Researcher: A phenylalanine sits among acidic residues on a helix of my target, a bacterial MmcQ/YjbR family DNA-binding protein. I have a nanobody designed against that site.

The target sequence is: MPDQDAHLERLRAICLALPGATEGGGVGNPSFRVRDKIFAMRHDRHAEQWSVWCKAPAGAQRTLVDADPVRYFVPPYVGVHGWIGISLEVDPDWDFAAELIEQSYRMTAPRTLIARMEDGNDR

The starting nanobody is: QLQLVESGGGLVQAGGSLRLSCTASGSTKSMGWFRQGPGKEREFVASIDVKRGRTYYVDSVKGRFTISRDNAKNTLYLQMNSLKSEDTAVYYCAASQRLILFTDLHWGKGTRVTVSS

Structure prediction before any mutation:
Amino acid sequence: MPDQDAHLERLRAICLALPGATEGGGVGNPSFRVRDKIFAMRHDRHAEQWSVWCKAPAGAQRTLVDADPVRYFVPPYVGVHGWIGISLEVDPDWDFAAELIEQSYRMTAPRTLIARMEDGNDR
Amino acid sequence: QLQLVESGGGLVQAGGSLRLSCTASGSTKSMGWFRQGPGKEREFVASIDVKRGRTYYVDSVKGRFTISRDNAKNTLYLQMNSLKSEDTAVYYCAASQRLILFTDLHWGKGTRVTVSS
Repeated sequence: MPDQDAHLERLRAICLALPGATEGGGVGNPSFRVRDKIFAMRHDRHAEQWSVWCKAPAGAQRTLVDADPVRYFVPPYVGVHGWIGISLEVDPDWDFAAELIEQSYRMTAPRTLIARMEDGNDR
Repeated sequence: QLQLVESGGGLVQAGGSLRLSCTASGSTKSMGWFRQGPGKEREFVASIDVKRGRTYYVDSVKGRFTISRDNAKNTLYLQMNSLKSEDTAVYYCAASQRLILFTDLHWGKGTRVTVSS
């Protein structure tokens, strides 16, 4: 679907702007890593129903899934570790998704890279 | 430093209504309400994205509670209708400089709501 290409490019723009972030993974399931640890990925939830998976802050997975189960879900495999799935089959709230992805990055990256994001610490 | 001041708590009979208010001393990206019942952990109730007005509610309050904000007064509201004894709690205003209301939280001192049967 044409919209899924635009969604992937938007996801790339968000993820690759973060310090030290790189893209990897398979053709259908790109992953985004910092120091070889995945903080976000585009994933096929069910045959060709696309989503973004990332780590969620404490309490956020249950709250968001309960509040908006059309948009948010518990992904397989990593959901037991507090990851959240963000559906790409509805119009994403990309500002909100970007904040979730940044929090996933902050839970994954070493402190020195996080300090570069907090502008005042780098100066 | 961001200051949050709640008001509007009190004693109300089951089935009744209350409106909570929270005034913020500075700008925020998200605001919301948490509550802590007797012997329980603090739990999320509702949140609002300040700029775009998107709201989230815990399932137990959907259809009964409405979160809203007056941007001119920098004031957050929680309209609580059809109150139940289970809603008895200290209600805390929370705010964040993040769009998501789960990290970097600032808290008010709380306002007590007691729902009697």

Modeller: Every effect here comes from comparing predicted interfaces, so structures and outcomes alike are computed rather than measured. Numbering runs sequentially along each chain, not by an antibody scheme. Each trial is judged against the best design so far, the baseline.

Researcher: I'm tempted to drop R98N+T103Q from the panel. Would I miss a better predicted binder?

Modeller: No, predicted binding declines sharply. Binder R98 lies against target E99 and forms a salt bridge with E102, though near the like-charged R106, while binder T103 touches target Q103. The variant removes the charge and lengthens the side chain at 103, but it cannot be placed reliably, so neither mutation can be singled out.

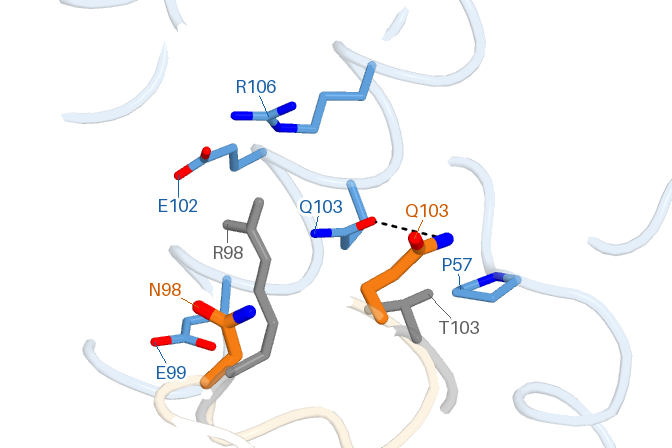
R98N+T103Q near target E99, E102, Q103 and R106, with old side chains gray, new ones orange and target residues blue. Dashes in these pictures mark polar contacts in a single prediction; the text counts only contacts that most of the models share.

Researcher: Can I order R52N+I100Y without expecting to lose binding?

Modeller: No, expect a large drop. Binder R52 pairs with target D93 and D95, and binder I100 nestles against target F96, L100 and Q103. Asparagine has no charge and tyrosine may be too bulky, but without a dependable pose these remain guesses.

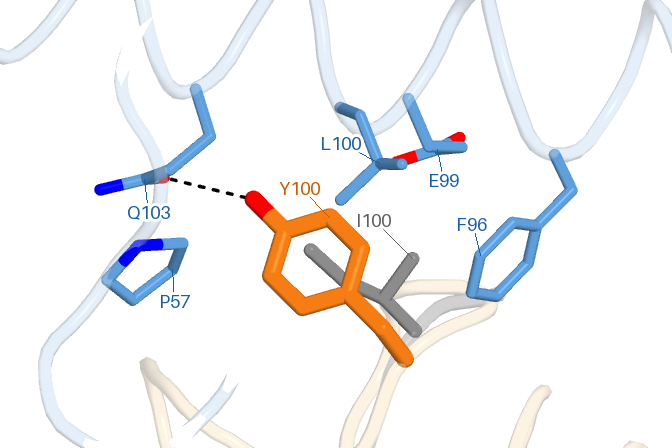
I100Y beside target F96, L100 and Q103.

Researcher: Can R98Y+F102L out-bind the baseline in the predictions?

Modeller: No, it falls far short. It gives up the arginine that pairs with target E102, along with the binder's F102 ring, which covers target P57, G59, A60, T63 and L64. Either loss could matter, and where the replacements sit is uncertain.

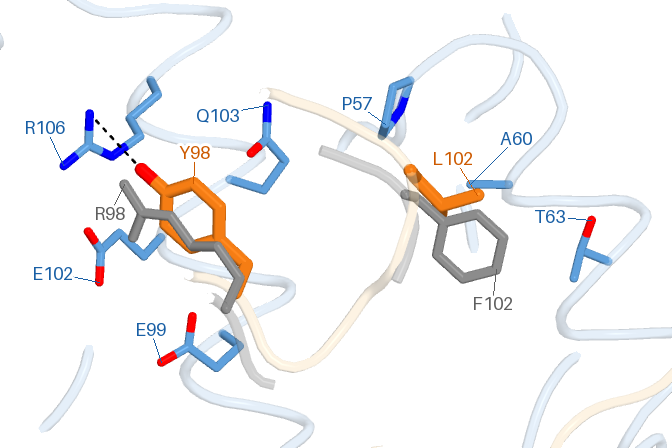
R98Y+F102L with target P57, A60, T63 and E102.

Researcher: Would R52G+I100L likely compromise the binder's hold?

Modeller: Unlikely; the predicted hold stays about the same, so the baseline stands. Glycine loses the salt bridges to target D93 and D95. Leucine keeps target F96 and L100, trading Q103 for P57 and E99. Binder R54 also comes to rest on target F96, away from the like-charged R71, and binder R98 pairs with target E99. Either the R52 bridges are dispensable or these gains offset them.

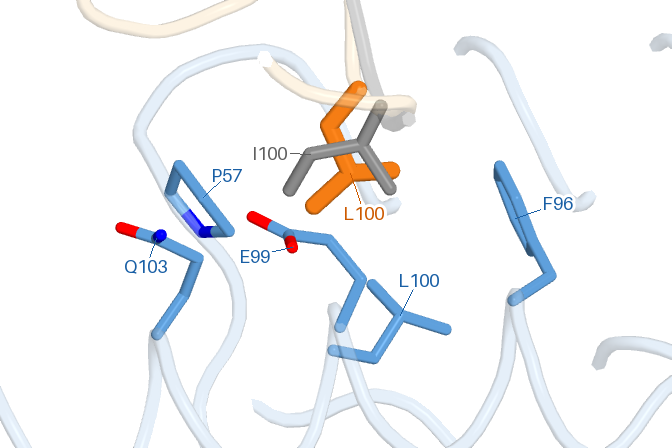
I100L among target P57, F96, E99 and L100.

Researcher: If I leave out R54D+T103D, am I passing up a predicted improvement?

Modeller: No, modelled binding is far weaker, with no convincing pose. Binder R54 forms a salt bridge with target D68, and aspartate would put like charges together there. Another acid replaces the threonine touching target Q103. Adding negative charge against an already acidic surface is a plausible cause.

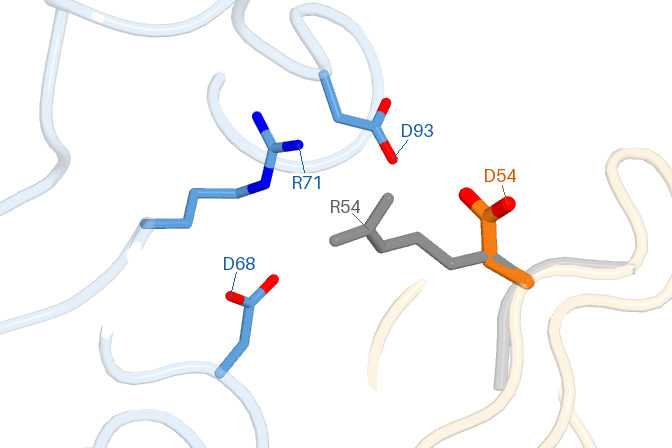
R54D, laid onto the earlier design's pose, near target D68, R71 and D93.

Researcher: Is R52S+L99V safe to order, going by predicted binding?

Modeller: No, binding is expected to drop. Serine cannot replace the salt bridges to target D93 and D95, and valine is shorter than binder L99, which lies across target D95, F96 and E99. Since losing R52 is tolerated alongside I100L, I suspect the valine, but the pose is unresolved and neither mutation is isolated.

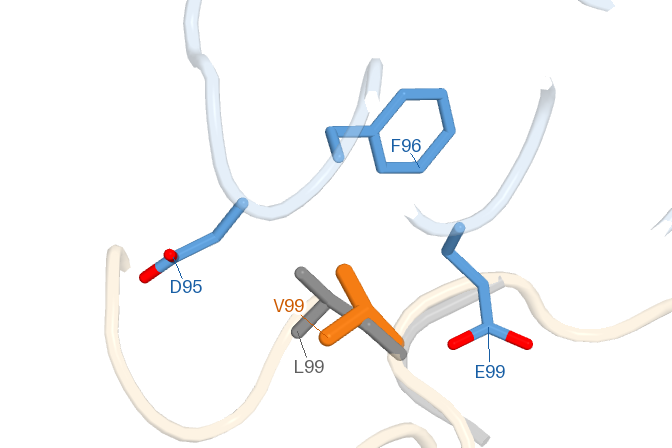
L99V beside target D95, F96 and E99.

Researcher: Could L99S+I100P beat the baseline's predicted binding?

Modeller: No, it trails by a wide margin. Binder L99 and I100 both press on target F96, the phenylalanine among the acids. Serine removes hydrophobic surface, while proline restricts the loop and removes a backbone NH. Either might disrupt the fit, though no trustworthy arrangement emerges to show how.

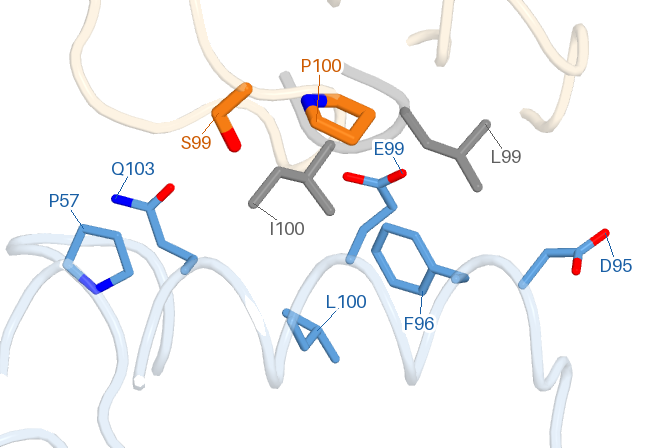
L99S+I100P facing target D95, F96, E99 and L100.

Researcher: Would F102Y alone be likely to loosen the hold?

Modeller: Yes, the predicted hold weakens, and the binder's placement becomes uncertain. The only addition is a hydroxyl on the ring covering the target patch from P57 to L64. That largely nonpolar surface may offer it neither room nor a hydrogen-bond partner.

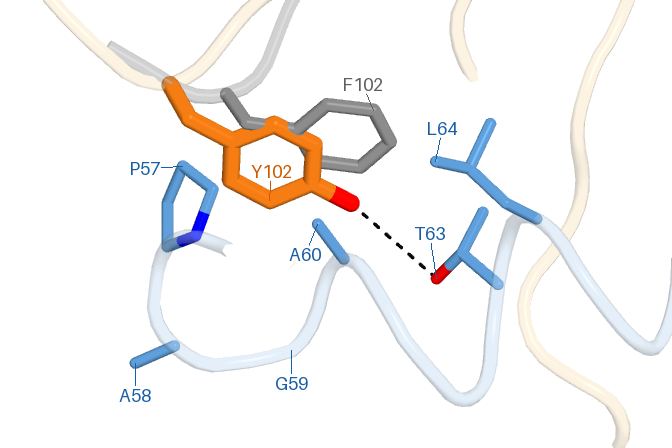
F102Y at target P57, G59, A60, T63 and L64.

Researcher: Would cutting L99I+I100V from the panel cost me a better candidate?

Modeller: No, predicted binding declines. Isoleucine still touches target D95, F96 and E99, and valine keeps target F96 and L100 while exchanging Q103 for E99. Binder F102 slips off target G59. Such modest shifts don't fully explain the result, but they suggest shape matters as well as hydrophobicity.

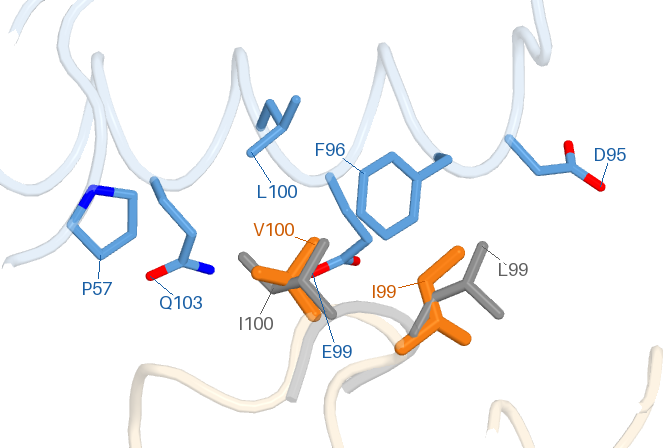
L99I+I100V against target D95, F96, E99 and L100.

Researcher: Can I order R54N+F102I and expect binding to survive intact?

Modeller: No, it is predicted to fall. Asparagine gives up the charge that pairs with target D68, and isoleucine replaces the flat ring over target A60 and its neighbours with a smaller, branched group. The new contacts are too uncertain to divide the blame.

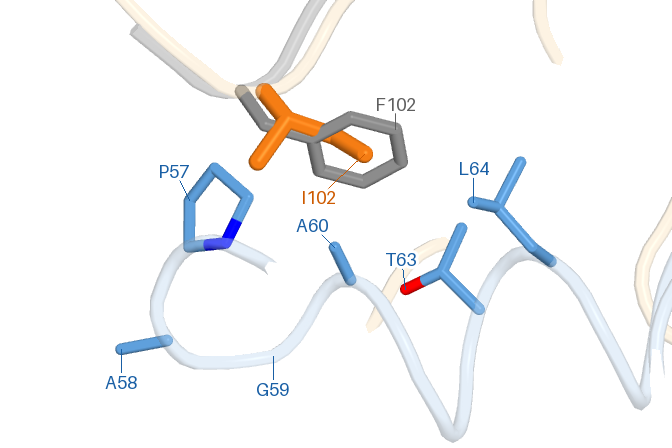
F102I near target P57, A60, T63 and L64.

Researcher: Can the Y56F variant out-bind the baseline, as modelled?

Modeller: Yes, it can, and it becomes the baseline. Phenylalanine touches target L64, A67 and F96 just as tyrosine does, and binder I100 gains contact with target P57. Those neighbours are nonpolar, so removing the hydroxyl may spare the cost of burying a polar group.

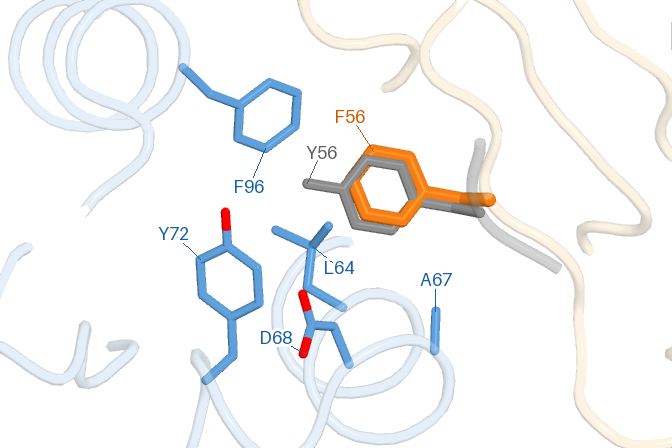
Y56F beside target L64, A67 and F96.

Researcher: With Y56F carried forward, would F102L compromise the hold?

Modeller: Yes, severely, according to the prediction. Of the target patch under the phenylalanine, leucine reaches only A60, and binder I100 loses target P57. Leucine is hydrophobic too, so the breadth of the ring seems to be what is missing.

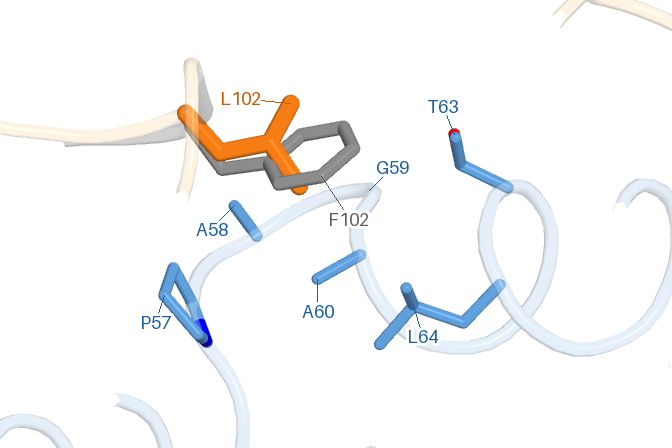
F102L with target P57, G59, A60, T63 and L64.

Researcher: Suppose I drop F102I by itself. Would I overlook a stronger predicted binder?

Modeller: No, computed binding declines, though less than with leucine. Isoleucine retains target P57 and A60 but loses G59, T63 and L64. Binder T103 picks up target P57, while binder F56, L99 and I100 lose target L64, E99 and P57, respectively. The ring apparently helps seat other parts of the binder.

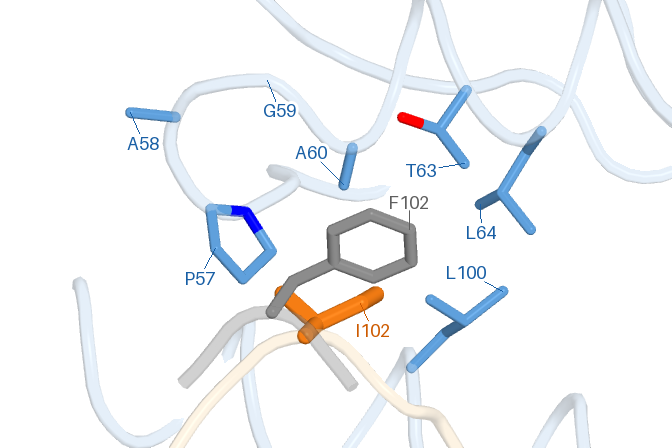
F102I amid target P57, A60, L64 and L100.

Researcher: Can I order F56L+R98K without worrying about a predicted loss?

Modeller: Yes, binding is expected to improve, and both mutations enter the baseline. Leucine keeps target A67 but leaves L64 and F96. Lysine gives up arginine's packing against target E99 and R106 and its salt bridge to E102, while remaining near R106's positive charge. Binder I100 also loses target P57.

The gains centre on target E99, which now forms a salt bridge with binder K29 and hydrogen bonds with the backbone of binder L99 and I100. The smaller side chains may let the loop settle around that glutamate, but neither mutation can take the credit alone.

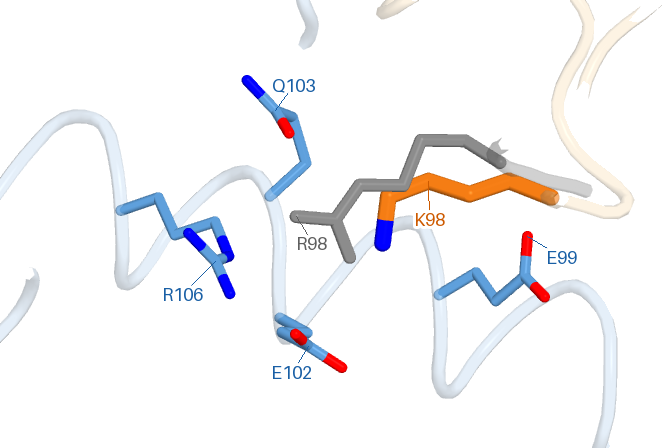
R98K near target E99, E102, Q103 and R106.

Researcher: On this background, can F102Y outdo the baseline?

Modeller: No, its predicted binding falls far short. Tyrosine holds target P57 and A60 but leaves G59, T63 and L64. Binder K29 loses its bridge to target E99, binder D59 its backbone hydrogen bond with target D66, and binder T103 its contact with target P57. The hydroxyl seems to disturb the interface well beyond its own patch.

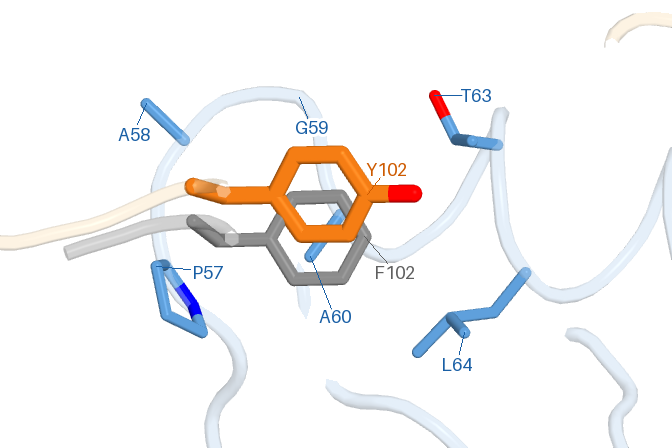
F102Y alongside target P57, A60, T63 and L64.

Researcher: Would L56F+F102Y put the hold at risk?

Modeller: Yes, the modelled hold is far weaker. A ring returns in place of the leucine touching target A67, but the complex has no well-defined arrangement. F102Y alone produces a large predicted loss, and restoring binder F56 offers no evident rescue.

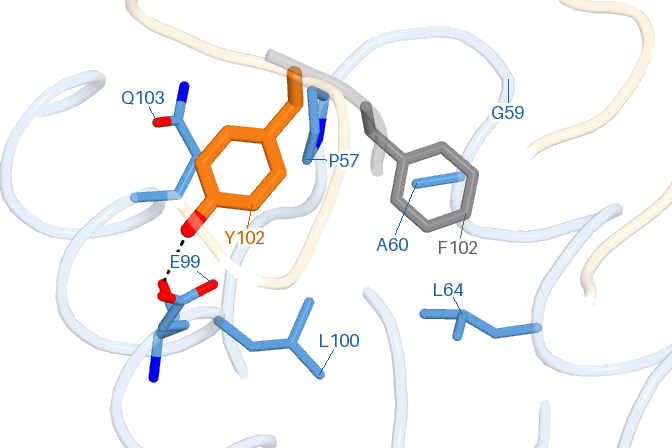
F102Y with target P57, G59, A60 and L64.

Researcher: I'm inclined to skip K98R+F102Y. Would that mean missing a predicted gain?

Modeller: No, computed binding drops steeply. Arginine recovers the salt bridge to target E102, still near R106, but tyrosine touches only target A60. Binder K29 loses its bridge to target E99, and the backbone hydrogen bonds linking binder L99 to target E99 and binder D59 to target D66 disappear. The recovered bridge apparently cannot compensate.

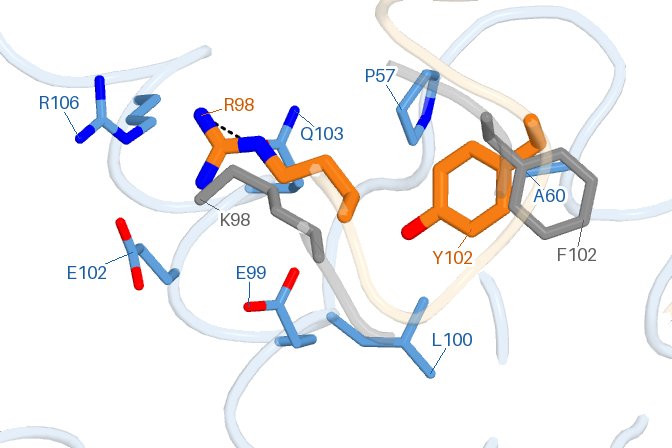
K98R+F102Y near target A60, E99, E102 and R106.

Researcher: Which design comes out best overall?

Modeller: The starting nanobody with Y56L+R98K, reached by way of Y56F. It is predicted to bind far better than the start, with moderate confidence in the modelled interface.

Its sequence is: QLQLVESGGGLVQAGGSLRLSCTASGSTKSMGWFRQGPGKEREFVASIDVKRGRTLYVDSVKGRFTISRDNAKNTLYLQMNSLKSEDTAVYYCAASQKLILFTDLHWGKGTRVTVSS

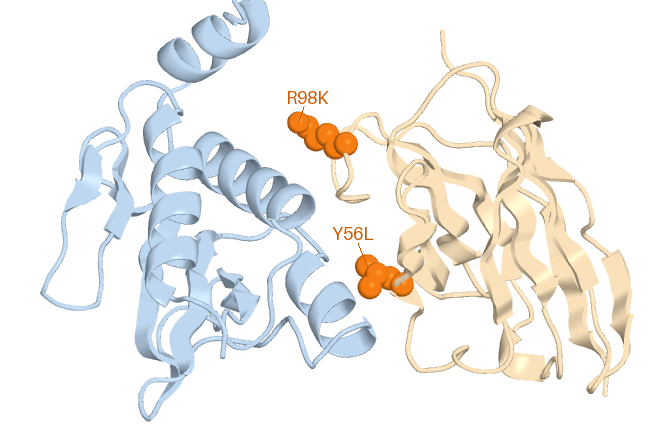
The whole final complex, with the target pale blue, the binder pale orange and the Y56L+R98K side chains as orange spheres.

Researcher: So what does this target want from a binder?

Modeller: The predictions favor a hydrophobic core with positive charges around it. The clearest preference is phenylalanine at binder position 102, spread over target P57, G59, A60, T63 and L64. Binder positions 99 and 100 suit aliphatic side chains against target F96: leucine at 99, and isoleucine or possibly leucine at 100, with their backbone free to hydrogen-bond to target E99. At binder position 56, nonpolar side chains fare well, with phenylalanine ahead of tyrosine, and leucine better still when paired with lysine at 98.

Around the edge, binder K29 pairs with target E99, binder R52 with target D93 and D95, and binder R54 with target D93, although not every salt bridge appears essential. The predictions argue against tyrosine, leucine or isoleucine at binder position 102. On the less certain evidence of paired mutations, they also discourage acids at 54 and 103, and shortened, polar, aromatic or proline replacements in the binder's 99 and 100 pair.